# Minibinder mutations against a putative 3-methyladenine DNA glycosylase

Target, a putative 3-methyladenine DNA glycosylase: MKLPRTFYRERDALVGARELIGKGLFTSIDGVRTAGIITETEAYLGVHDRASHASGGRRTARNEVMYAAGGVAYVYLCYGIHHLFNVVVMEKDEPQAVLIRAIHPLDGKGTMLARRGSKTLTTGGPGTLTQALGIRTDHNGEDLTGQRIWLEDIGVKVTKQDLIVGPRVGVDYAGEDALLPYRFRIAPSQLLR

Starting minibinder: DKLEIYKYHLKQFLHLLRMALKYKAQGHDSDEINKYIADEIREIKETLKMIKKQKEEDKKKNQ

Predicted structure:
């Protein structure tokens, strides 16, 4: 079942990051459908979060999409090489987002492999999953209730005990906020039960 | 505190620049990464300017 607009607008990034684990991330890009199960997320809590692009109320052309009403994609080129896909949550002008860091491939593996240009399909990193799914910066602002990029409840049950919780990756510049337990993931074995 | 906010912005921009320079040195030398590096340098310069301005304003308040 496709996630309704209220899913994105009625929960903060912490709740969103937990609840997106086990959901399907679907794309219909370049005429081909691909899908993966979300296995790792990070929460970015906006203006009060030193790791967020919106920290301290910063609002730039790059991060403007974070300030949209929830249910849109925030896609940017990180370090000049990686497309990173974020799910914007909360109401307009509340710049919270969930970074999708890993997926387990579900559908369209041949296309994913071709997009990756590698001998084995790996989607356990935030740049590798976007490449596999065909997500690029021209999808920034995409309506996640639409037909190009969307999320579904696919019936995978995830309990609190299934979640491995820890600090976010690569945010040491955030001081004490770098230690906050805002990264969530699930072991692949828990997906199969 | 505006000064602390700008200092955290500076730390973030420096991190982004360091990572982009690392990837460039590893062989990811493209027009895209060079534009990204230039954009980060511009943000760093602007942030340093905001820090300087805020320090002068803070001095005047404490006088």
């Amino acid at each position: 079942m496709k996630l309704p607009r209220t899913f994105y607008r009625e929960r903060d990034a912490l709740v969103g990051a937990r609840e997106l684990i086990g959901k399907g991330l679907f794309t219909s890009i370049d005429g081909v459908r691909t899908a993966g199960i979300i296995t790792e997320t990070e929460a970015y809590l906006g203006v009060h979060d030193r790791a967020s692009h919106a920290s301290g109320g910063r609002r730039t052309a790059r991060n403007e999409v974070m300030y949209a009403a929830g249910g849109v994609a925030y896609v940017y080129l990180c370090y000049g090489i990686h497309h990173l896909f974020n799910v914007v949550v909360m109401e307009k002008d509340e710049p919270q987002a969930v970074l999708i860091r890993a997926i387990h491939p579900l559908d369209g593996k041949g296309t994913m492999l071709a997009r990756r240009g590698s001998k084995t399909l790996t989607t356990g990193g935030p740049g590798t999953l976007t490449q596999a799914l065909g997500i690029r910066t021209d999808h920034n602002g995409e309506d996640l209730t639409g037909q190009r990029i969307w999320l579904e409840d696919i019936g995978v049950k995830v309990t609190k005990q299934d979640l491995i919780v820890g600090p976010r990756v690569g945010v040491d510049y955030a001081g004490e906020d770098a230690l906050l337990p805002y990264r969530f993931r699930i072991a692949p074995s828990q997906l199969l039960r | 505190d505006k000064l602390e906010i700008y200092k955290y912005h500076l730390k973030q921009f420096l991190h982004l620049l360091r990572m982009a320079l690392k990837y460039k040195a590893q062989g990811h030398d493209s027009d895209e990464i060079n534009k990204y590096i230039a954009d980060e340098i511009r943000e760093i310069k602007e942030t340093l300017k905001m820090i300087k301005k805020q320090k002068e304003e803070d001095k005047k308040k404490n006088q």

All structures and binding effects described here were computed rather than measured.

## Y to W at position 23

With Y to W at position 23, the binder's predicted affinity for the target fell. In helix 1, Y23 had rested against target Y79 and I81. The larger W23 kept both and reached target H82, while binder Q12 gained a hydrogen bond to the target A51 backbone and binder I33 met target I81. These added contacts did not explain the loss, and the starting design remained the running best.

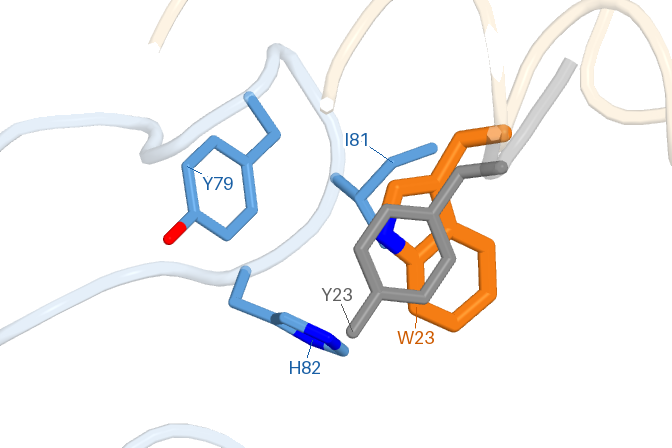
Y to W at position 23 beside target Y79, I81 and H82, with the old side chain gray, the new one orange and target residues blue. In every panel, a dashed line is a polar contact in that particular model; the description keeps to bonds found in a majority of the models.

## Y to R at position 36

The binder bearing Y to R at position 36 was predicted to engage the target far less tightly than the running best. From helix 2, Y36 had packed against target C78, Y79 and G80 and hydrogen-bonded to the Y79 backbone. The mutant could not be placed reliably on the target. A flexible, charged side chain was probably a poor substitute for a ring that supplied both a flat surface and a hydroxyl.

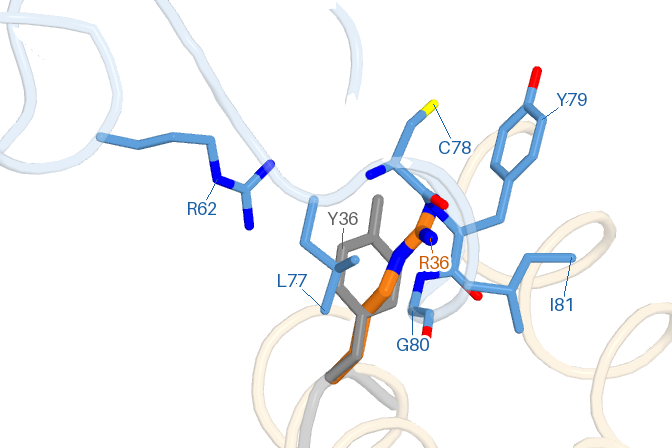
Y to R at position 36, overlaid on the earlier design's pose, near target R62, C78, Y79 and G80.

## L to F at position 16

L to F at position 16 was predicted to benefit binding, and this mutant became the running best. In helix 1, L16 had touched only target Y79, whereas F16 reached target H53, Y79 and Y173. Binder H15 also settled against Y79, although binder Q12 lost its hydrogen bond to Y173. The larger ring appeared to fill the space among the target's aromatic side chains better than leucine had.

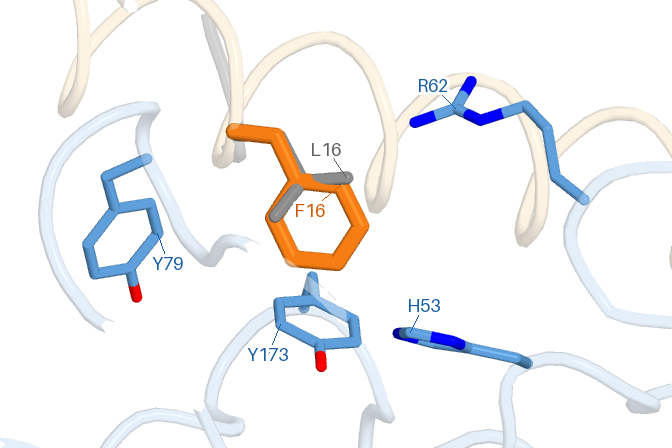
L to F at position 16 among target H53, R62, Y79 and Y173.

## H to V at position 28

For H to V at position 28, computed binding was lower. H28, in the loop between the binder's helices, had leaned on target I81, which the shorter V28 only grazed. Binder Y8 also lost a hydrogen bond to target R50. Reach seemed to matter more here than hydrophobicity alone.

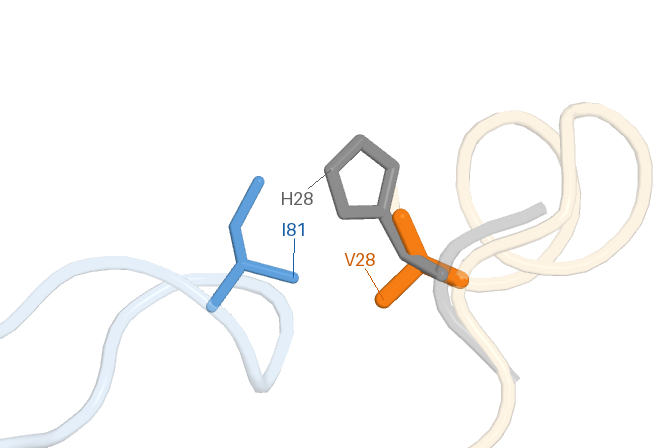
H to V at position 28 next to target I81.

## F to K at position 13

F to K at position 13 left predicted affinity greatly diminished versus the running best. F13, in helix 1, had packed against target R58, and K13 put a positive charge beside that arginine. Packing was also lost between binder Y8 and target A174, binder F16 and target Y173, and binder Y36 and target C78. Exchanging a ring suited to arginine for a repelling charge probably unsettled the wider interface.

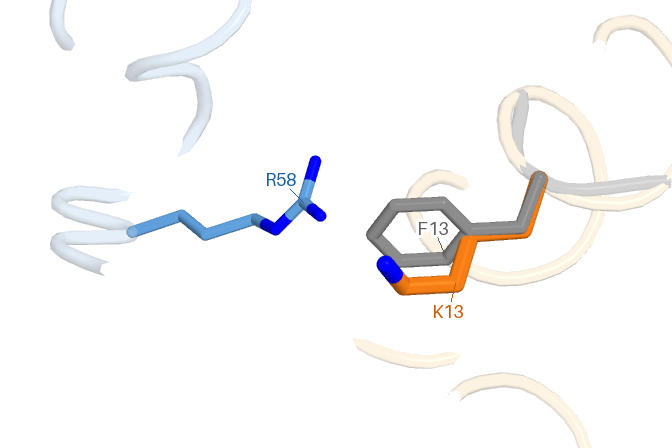
F to K at position 13 next to target R58.

## Q to M at position 12

The predicted change in binding for Q to M at position 12 was an increase, making this mutant, which retained F16, the running best. Q12, in helix 1, still touched target Y173 but no longer hydrogen-bonded to it. M12 packed against both Y173 and target H53, and binder H9 and T47 gained hydrogen bonds to target R58. A flexible nonpolar chain likely suited these rings better than an amide that had lost its partner.

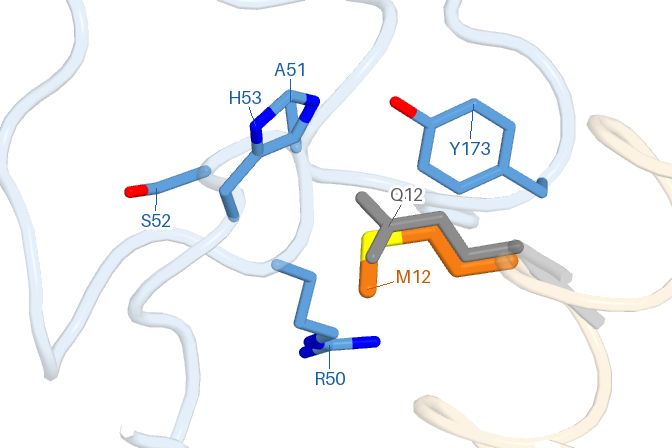
Q to M at position 12 near target R50, A51, S52, H53 and Y173.

## I to D at position 5

With I to D at position 5, predicted affinity stayed about where it was, and the mutation was not kept. Near the start of helix 1, both side chains lay against target G56, and the mutant added a contact between binder M50 and target R58. The site apparently did not require a hydrophobic residue.

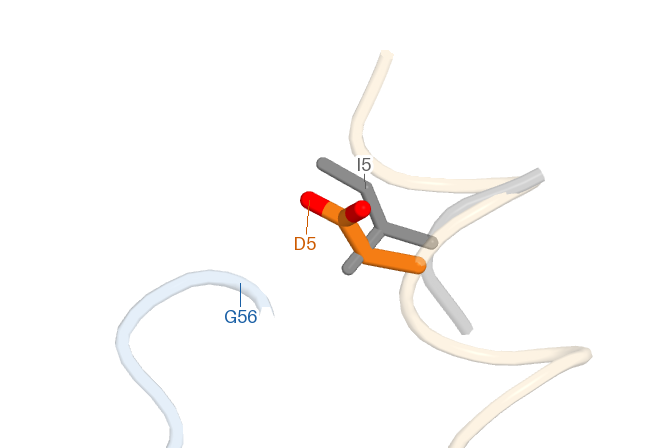
I to D at position 5 beside target G56.

## Y to E at position 8

The binder bearing Y to E at position 8 was expected to hold the target less tightly than the running best. Like Y8 in helix 1, E8 packed against target R50, but it formed no salt bridge despite the opposite charges. Binder T47 also lost its hydrogen bond to target R58. The carboxylate seemingly could not make up for the ring's broad surface.

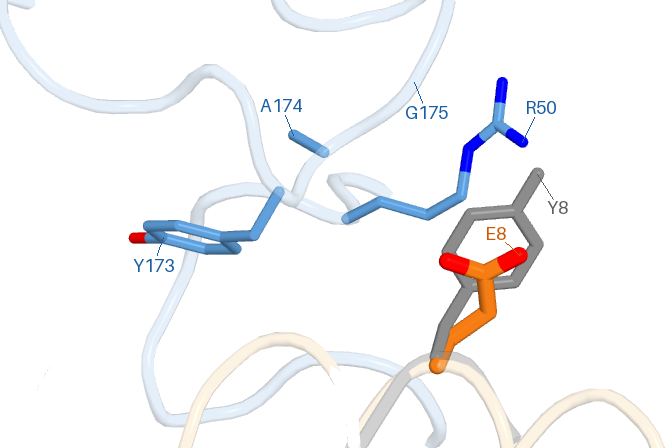
Y to E at position 8 near target R50, Y173, A174 and G175.

## I to F at position 5

I to F at position 5 was predicted to be detrimental to binding. F5 kept the isoleucine's contact with target G56 and added target H48, R50 and S55. However, binder H9 lost its hydrogen bond to target R58, and binder F16 lost target H53 and Y173. Since the smaller aspartate had been tolerated, bulk at this end may have shifted helix 1 away from more valuable contacts.

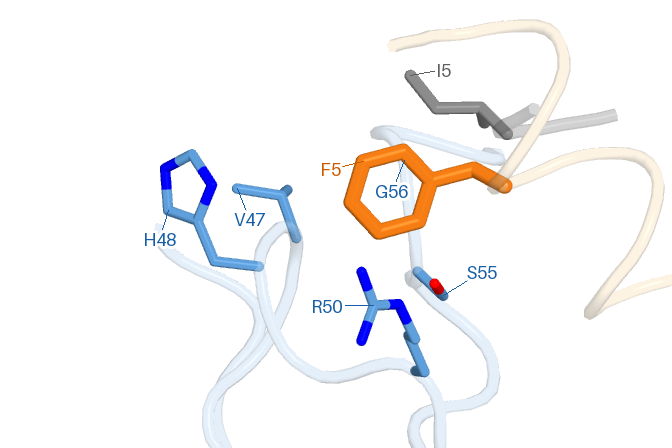
I to F at position 5 among target V47, H48, R50, S55 and G56.

## Y to I at position 23

For Y to I at position 23, modelled binding was lower. I23 still met target Y79 and I81, but binder H28 no longer packed against I81. With tryptophan also disfavored, tyrosine's particular size and shape seemed the best fit of the three for this corner.

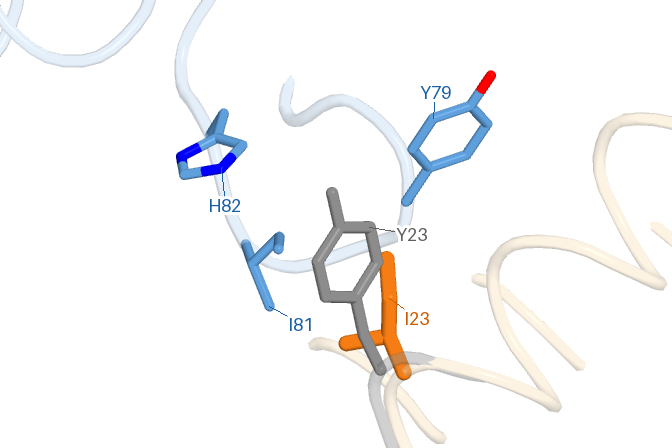
Y to I at position 23 beside target Y79, I81 and H82.

## Y to G at position 8

After Y to G at position 8, predicted affinity was diminished versus the running best. Y8 had lain against target R50, while G8 made no lasting contact with the target. As with glutamate, removing the ring probably cost useful packing, and glycine may also have made the helix less stable.

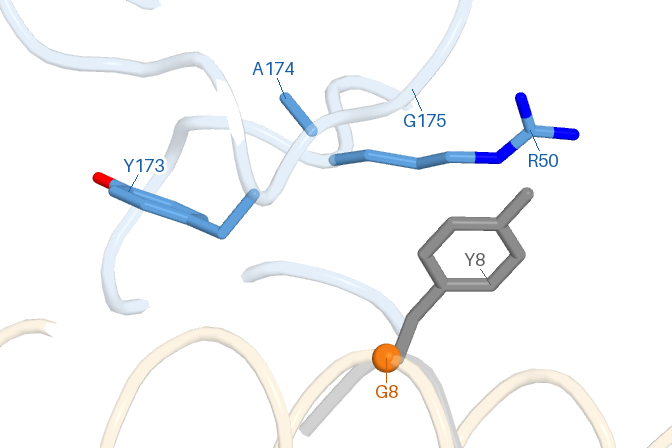
Y to G at position 8 near target R50, Y173, A174 and G175.

## M to L at position 19

The computed change in binding for M to L at position 19 was a large decrease. Both side chains packed from helix 1 against target Y79, but the mutant lost the hydrogen bond from binder H15 to that tyrosine. Branched leucine may have positioned the target ring less favorably than pliable methionine, although the contacts changed little for so large an effect.

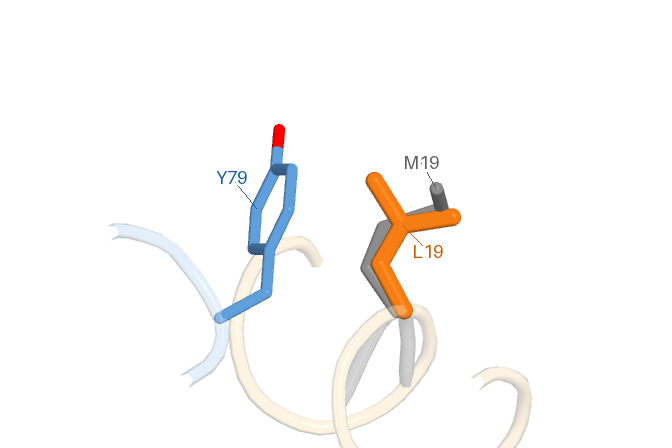
M to L at position 19 against target Y79.

## D to E at position 39

With D to E at position 39, predicted affinity was essentially unchanged, and the running best kept its aspartate. D39, in helix 2, had scarcely reached target R62, whereas the longer E39 formed a salt bridge with it. Binder E40 already paired with that arginine, so a second acidic partner may have had little to add.

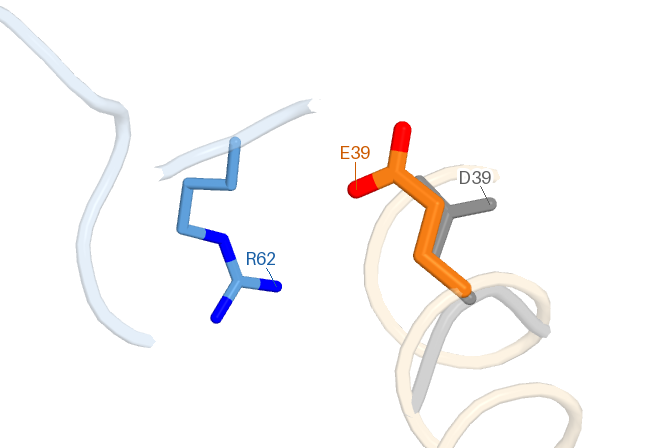
D to E at position 39 beside target R62.

## E to W at position 32

The binder bearing E to W at position 32 was predicted to engage the target much less tightly than the running best. E32, in helix 2, had rested on target L77, and W32 kept that contact while adding target H83. The contacts offered no clear reason for the drop, though the indole's bulk or the loss of negative charge could have contributed.

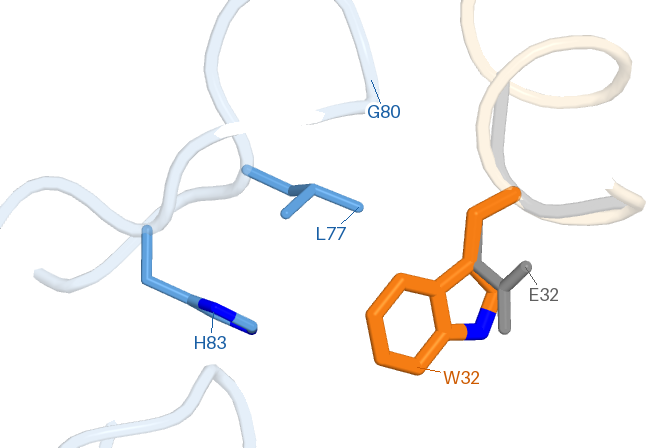
E to W at position 32 near target L77, G80 and H83.

## I to P at position 33

I to P at position 33 was predicted to be strongly detrimental to binding. I33 had packed against target G80, with which P33 made only glancing contact. Farther along helix 2, binder E43 gained a backbone hydrogen bond with target R58 and packing against target T60. Proline lacks the amide hydrogen used in helical bonding, so it may have distorted the helix where it met the target loop.

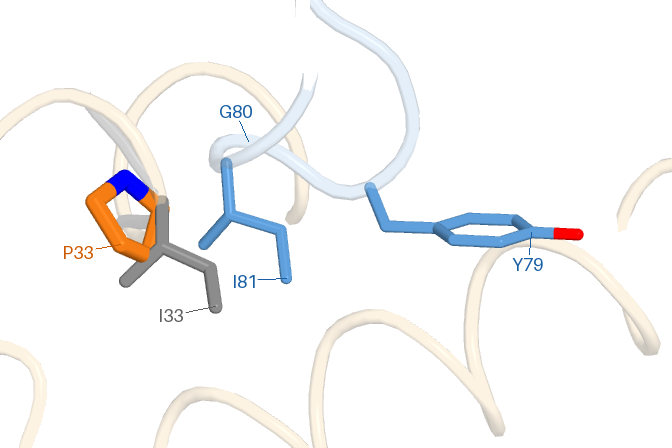
I to P at position 33 beside target Y79, G80 and I81.

## H to Q at position 9

For H to Q at position 9, predicted binding was higher, and this mutant, retaining M12 and F16, became the running best. Like H9 in helix 1, Q9 hydrogen-bonded to the target S55 backbone and to target R58, and packed against R58. The only new contact joined binder E43 to target T60. Glutamine's flexible amide, able to donate and accept hydrogen bonds at once, may have made the same bonds with better geometry.

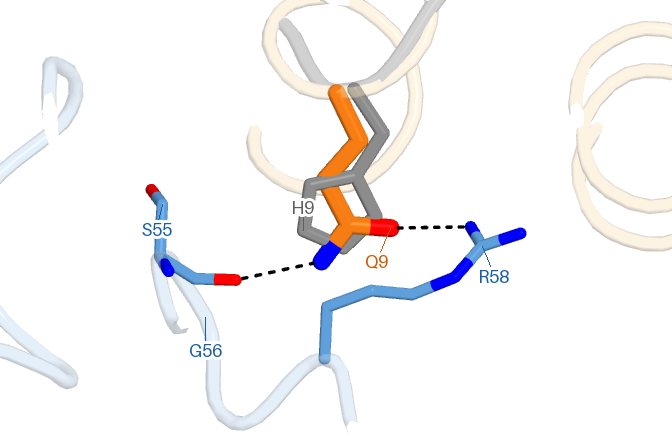
H to Q at position 9 among target S55, G56 and R58.

## Y to H at position 8

Y to H at position 8 roughly retained the predicted affinity of the running best and was not carried forward. Y8 had hydrogen-bonded to target R50 and packed against R50 and target A174. H8 bonded to the R50 backbone and packed against R50 and target Y173, which binder K11 now also touched. Set beside glutamate and glycine, this suggested that the position wanted a ring capable of hydrogen bonding.

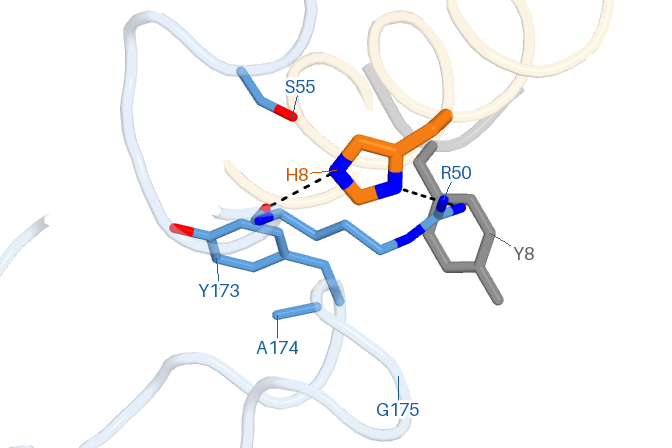
Y to H at position 8 near target R50, S55, Y173, A174 and G175.

## Q to K at position 9

The predicted change in binding for Q to K at position 9 was a steep decrease. Q9 had linked the target S55 backbone and target R58, whereas the mutant had no dependable modelled placement. Unlike histidine and glutamine, charged lysine cannot accept a hydrogen bond, and it probably repelled R58.

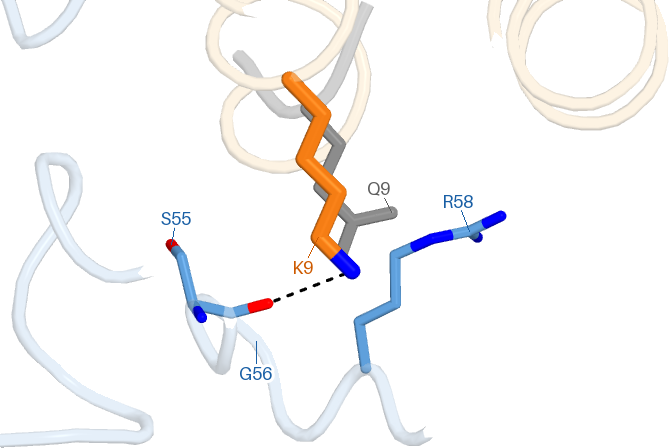
Q to K at position 9 near target S55, G56 and R58.

## The final design

The best design overall combined L to F at position 16, Q to M at position 12 and H to Q at position 9. It was predicted to bind far better than the starting design, with a confidently modelled interface.

Final sequence: DKLEIYKYQLKMFLHFLRMALKYKAQGHDSDEINKYIADEIREIKETLKMIKKQKEEDKKKNQ

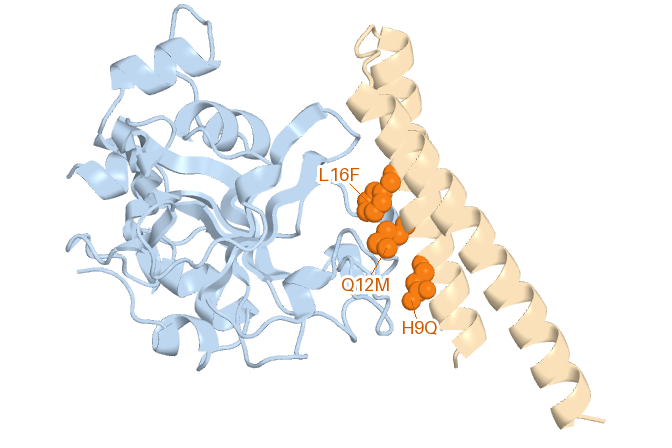
The final complex, with the target pale blue, the binder pale orange and side chains that differ from the start as orange spheres.

## What the predictions favored for this target

The predictions favored close packing on the target's aromatic residues: binder M12 and F16 against target H53 and Y173, and binder H15, M19, A20 and Y23 around target Y79. The neighboring target stretch from L77 to I81 was served by binder H28, E32, I33 and Y36. Shape appeared to matter, since methionine outperformed leucine at binder position 19 and tyrosine outperformed both alternatives at position 23.

The target's arginines favored rings, neutral hydrogen-bonding groups and well-placed acids. Target R58 was met by binder Q9, F13 and T47 and formed salt bridges with binder E43 and E46, while target R62 paired with binder E40. Target R50 suited tyrosine or histidine at binder position 8.

The predictions argued against positive charge at binder positions 9, 13 and 36, bulky rings at 5 and 32, a short side chain at 28 and proline at 33. Extra contacts alone did not improve predicted binding. The gains came from fuller packing at positions 12 and 16 and a glutamine that preserved the hydrogen bonds at position 9.